Client: My target is the lysozyme inhibitor LprI-like N-terminal domain-containing protein from Chromobacterium alticapitis.

Target sequence: MRWPGMGKLGWIGMAGGWLMAASSVLAGPEQPEYQCGQQYRTTQDISDCLGKVVDNLELELTRYLEAAQRRIDRENDKKPDLQGEQAAWRQCVSAHCGDAYDYWRDGSIPYIEAPLCSIRLARERTHHIWEAFLTYPDSTPPLLPEPQL

Starting nanobody, numbered sequentially: DVQLVESGGGSVQAGGSLRLSCAASGKTNGIFAMGWFRQAPGKEREGVAAGNFISGSTYYADSVKGRFTVSLDNAENTVYLQMNSLKPEDTALYYCAAGLFFSSLLLKPSRYDYWGQGTQVTVSS

Consultant: Every structure and outcome here comes from computer prediction rather than an assay.

Client: Is F101M in the binder's CDR3 a favourable change?

Consultant: Yes, it is predicted to be favourable. F101 rests against the target's E58, W89, R90, V93 and S118, and methionine keeps all but S118. Binder R111 also loses its salt bridge to target E58. The contacts don't explain the gain, though a flexible chain may fit more easily than a ring. This design becomes the parent.

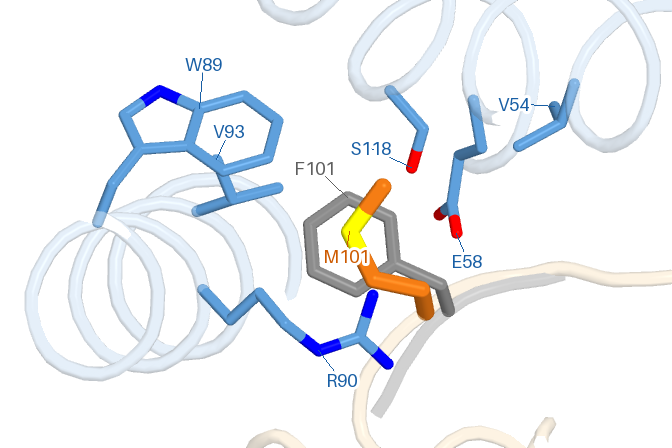
F101M (old side chain gray, new orange) beside target E58, W89, R90, V93 and S118 (blue). Here and below, any dashes link polar atoms that lie close in one sampled model; the text goes by what most predictions agree on, which may be fewer bonds.

Client: Does N29S/F32M/S55N help or hurt?

Consultant: It helps, in the prediction. In CDR1, position 29 gives up a hydrogen bond to target D99, while M32 gains packing against target C97. In CDR2, where S55 only grazed the surface, N55 hydrogen-bonds to the target's Q44, S47 and D48 and leans on its Y111. Binder S57 also gains bonds to Q44 and D48. That network could explain the gain, but this design alone cannot apportion credit. All three replacements carry forward.

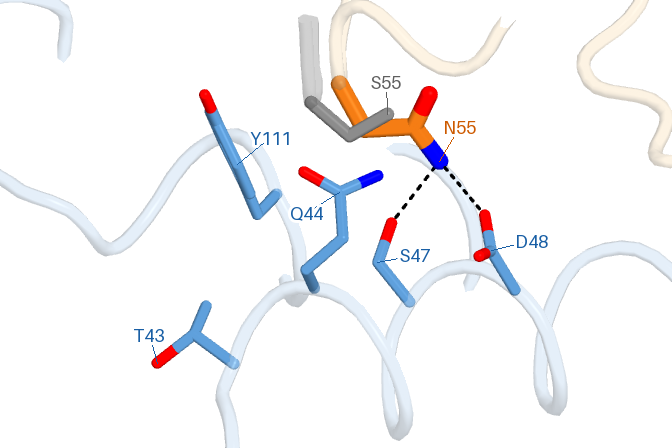
S55N with target Q44, S47, D48 and Y111.

Client: Which way does S57L/L100F/R111L shift affinity?

Consultant: Sharply downward, as modelled, and no reliable bound structure emerges. In the parent, S57 bonds to target Q44 and D48, L100 sits against target Q91 and S94, and R111 pairs with target D55. Leucines cannot make those polar links, and phenylalanine adds bulk, so any of the three could be responsible.

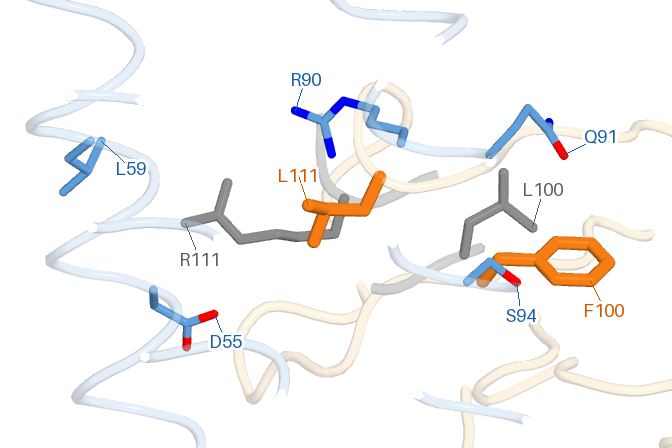
L100F/R111L with target D55, R90, Q91 and S94.

Client: Is S57V alone favourable?

Consultant: No, it is predicted to be strongly unfavourable. Valine touches target Q44 but loses serine's hydrogen bonds to Q44 and D48. Binder N55 also lets go of D48, and binder Y59 bonds there instead. This polar patch appears to need the hydroxyl at 57.

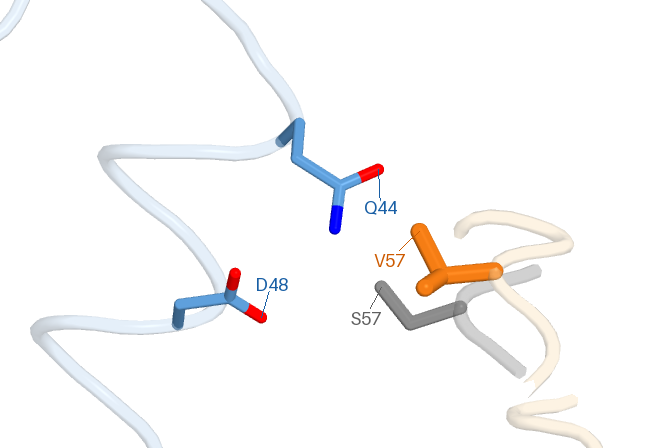
S57V with target Q44 and D48.

Client: Does M101L/F102Y/R111K in CDR3 help or hurt?

Consultant: Neither, by prediction. L101 loses methionine's contact with target W89. Y102 keeps the ring against target G51 and P115 and adds a hydrogen bond to the backbone of target S47. K111 pairs with both target D55 and E58, where arginine held only D55. Gains and losses may cancel, and the parent stays.

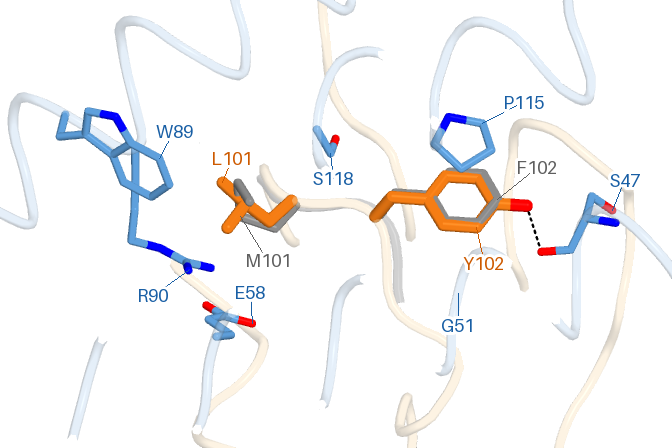
M101L/F102Y with target S47, G51, E58, W89, R90 and P115.

Client: What does N55S/F102L/S104W do to affinity?

Consultant: Predicted affinity falls steeply, with no dependable docking. The design removes N55's amide from the CDR2 network and F102's ring from target G51 and P115. It also puts tryptophan where little S104 nestles against target D48, G51, K52 and D55. Crowding is plausible, but the effects cannot be separated.

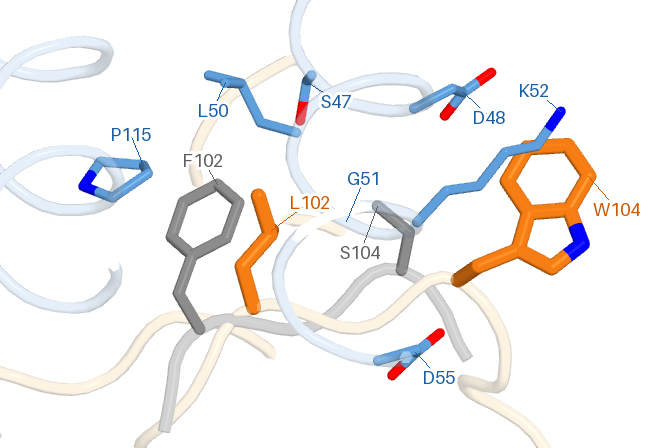
F102L/S104W with target D48, G51, K52, D55 and P115.

Client: Would L100S be favourable?

Consultant: No, it is computed to be highly unfavourable. Leucine covers target Q91 and S94, whereas serine reaches only S94. Binder M101 also loses target R90, and binder Y114 its bond to target Q91. Leucine's bulk probably helps seat CDR3 on this helix.

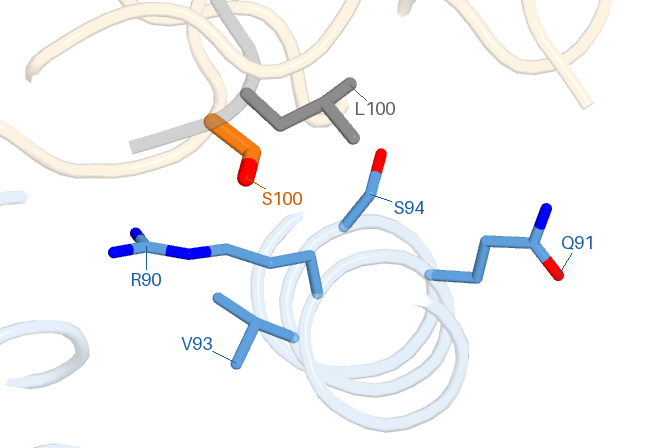
L100S with target R90, Q91, V93 and S94.

Client: Does R111K by itself help or hurt?

Consultant: It is predicted to help. The parent's arginine forms a salt bridge with target D55 alone, while lysine bridges D55 and E58. Its compact charged tip seems better placed between the two acids. K111 joins the parent.

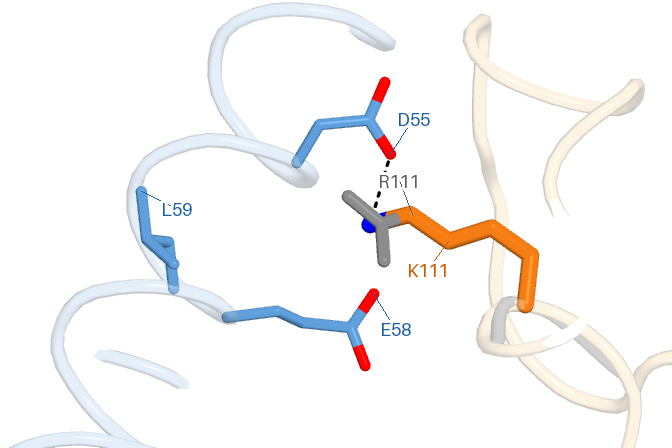
R111K with target D55, E58 and L59.

Client: And which direction does K111G take affinity?

Consultant: Far downward, according to the prediction. Both salt bridges vanish, and glycine merely brushes target R90. With the lysine result, this suggests that the acidic pair wants a positive partner.

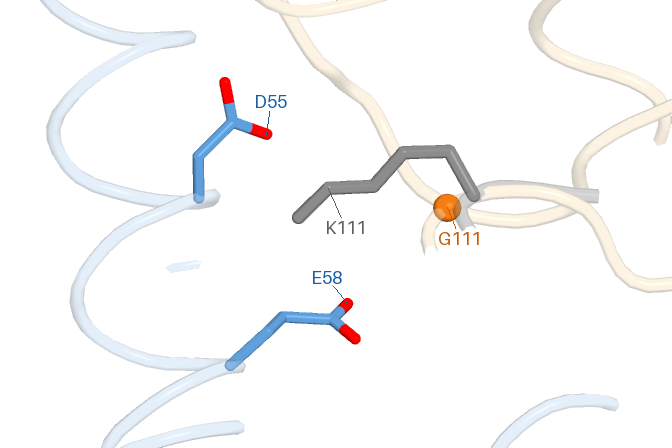
K111G with target D55 and E58.

Client: Is F53I/I54V/G99A a favourable change?

Consultant: It is predicted to be neutral. Binder positions 53 in CDR2 and 99 in CDR3 make no lasting target contact before or after. Binder V54 keeps isoleucine's packing on target Y101 and adds target A114, to no evident benefit. The parent stays.

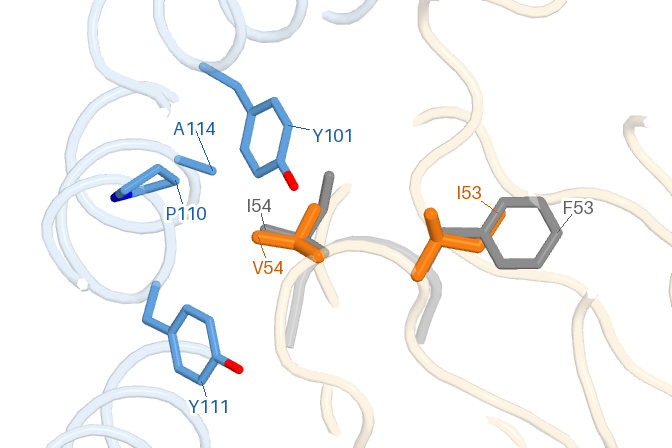
F53I/I54V with target Y101, P110, Y111 and A114.

Client: Does N55Y/F102M/S103Q help or hurt?

Consultant: It hurts badly in the prediction, leaving no trustworthy binding arrangement. In the parent, N55 bonds to target Q44, S47 and D48, F102 lies on target G51 and P115, and S103 bonds to target D55. Larger residues at 55 and 103 may not fit, and 102 loses its ring, but none can be singled out.

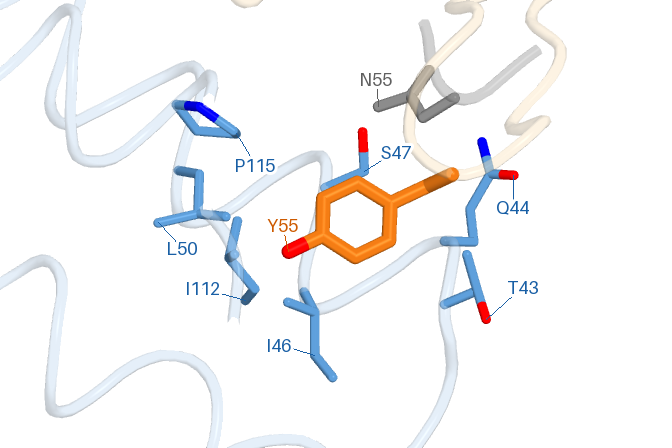
N55Y with target Q44, I46, S47, L50 and P115.

Client: Where does I54V alone move affinity?

Consultant: In neither direction; predicted affinity is about unchanged. Isoleucine packs against target Y101, while the shorter valine only skims target P110, Y111 and A114. That packing seems dispensable, and I54 remains for now.

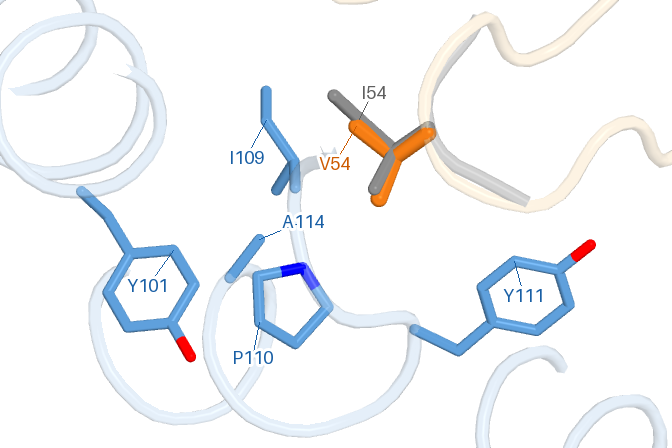
I54V with target Y101, P110, Y111 and A114.

Client: Is F53I/I54V/G56R favourable?

Consultant: Yes, the prediction is favourable. Binder V54 packs on target Y101 and now P110. I53 and R56, at positions previously without steady contact, lightly touch target Y101 and Y111 respectively. Crediting G56R is tempting, but the neutral F53I/I54V design also carried G99A, so it isn't isolated. These slim contacts hardly explain the gain. All three enter the parent.

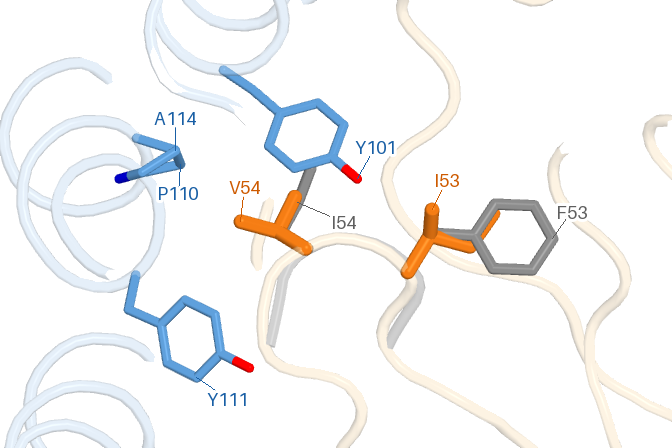
F53I/I54V with target Y101, P110, Y111 and A114.

Client: Does the reversion N55S help or hurt?

Consultant: It is expected to hurt greatly. Serine keeps the hydrogen bond to target S47 but loses those to Q44 and D48, along with the packing on target Y111. Binder S57 loses both its bonds too, and binder S104 its bond to the D48 backbone. So asparagine appears to organize its neighbours as well as make its own contacts.

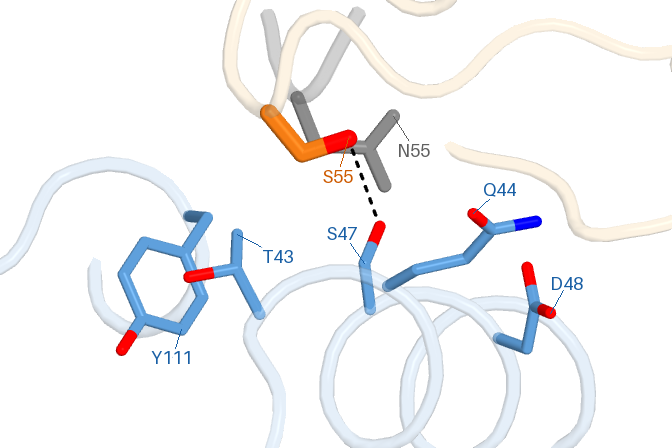
N55S with target Q44, S47, D48 and Y111.

Client: How does S103R shift affinity?

Consultant: Strongly downward, as computed. Arginine trades serine's hydrogen bond to target D55 for a salt bridge to target E58, the binder shifts position, and its K111 loses both salt bridges. The added charge seems to displace a better arrangement, even on an acidic surface.

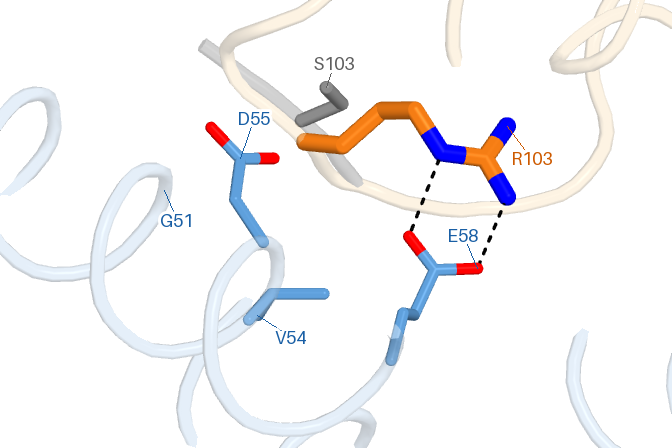
S103R with target G51, V54, D55 and E58.

Client: Is D113E in CDR3 favourable?

Consultant: No, it is predicted to be unfavourable. Both acids form a salt bridge with target R90, so the contacts don't account for the drop. Glutamate's extra length and flexibility may make the pairing more costly.

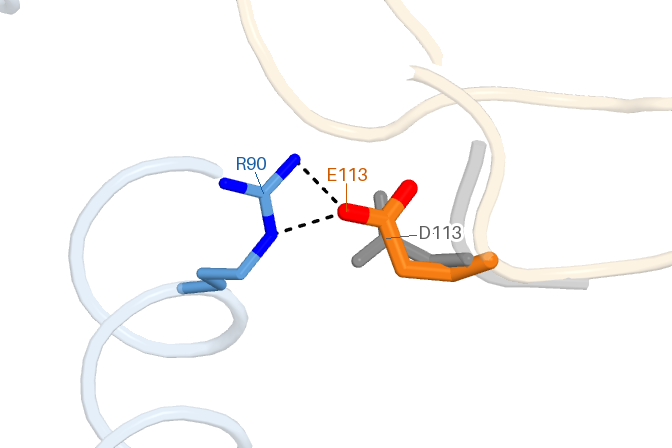
D113E with target R90.

Client: Does F102Y on its own help or hurt?

Consultant: It hurts, as modelled. Tyrosine still lies on target G51 and P115, but without the S47 hydrogen bond it made in the earlier combination. Binder N55 loses its backbone bond to target Q44 and its packing on S47. The added hydroxyl may disturb that neighbouring network, so F102 stays.

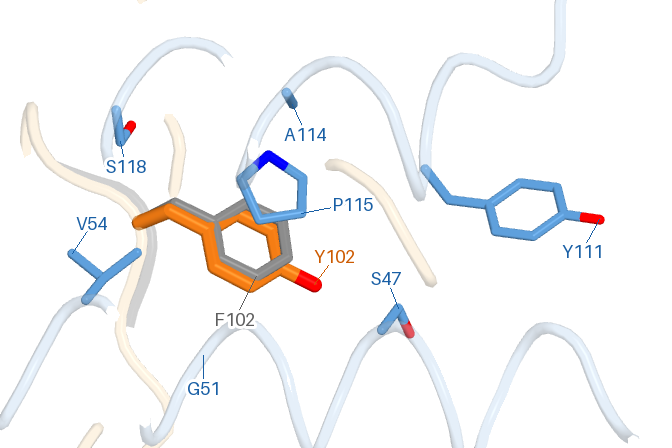
F102Y with target S47, G51, Y111, A114 and P115.

Client: Which design comes out best overall?

Consultant: The one carrying N29S/F32M/F53I/I54V/S55N/G56R/F101M/R111K. It is predicted to bind far better than the start, with a confidently modelled interface.

Its sequence: DVQLVESGGGSVQAGGSLRLSCAASGKTSGIMAMGWFRQAPGKEREGVAAGNIVNRSTYYADSVKGRFTVSLDNAENTVYLQMNSLKPEDTALYYCAAGLMFSSLLLKPSKYDYWGQGTQVTVSS

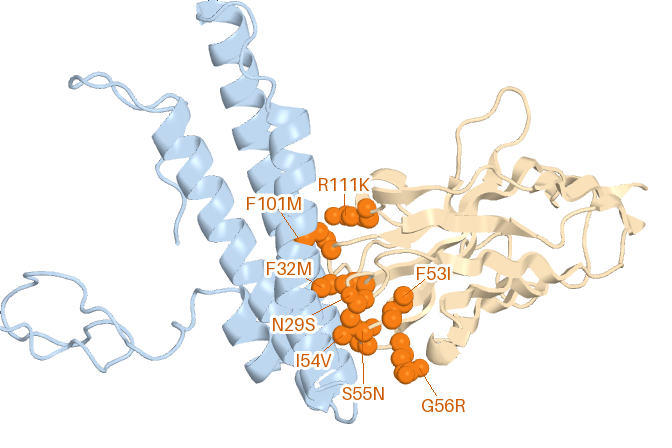
The final complex, target pale blue and binder pale orange, with side chains that differ from the start as orange spheres.

Client: So what does this target want from a binder?

Consultant: The predictions favor precise polar pairing around a few packing side chains on its helices. In CDR2, that means asparagine at 55 and serine at 57, bonding to the target's Q44, S47 and D48. Binder position 54 tolerates isoleucine or valine.

In CDR3, they favor leucine at 100 against target Q91 and S94, methionine at 101 against target W89, R90 and V93, and phenylalanine at 102 over target G51 and P115. Small serines at 103 and 104 bond to target D55, though 104 is never varied alone. Lysine at 111 spans target D55 and E58, and aspartate at 113 meets target R90.

They argue against shortening 55 or 100, making 57 hydrophobic, stripping the charge from 111, or putting arginine at 103. Even conservative swaps to tyrosine at 102 or glutamate at 113 lower predicted affinity.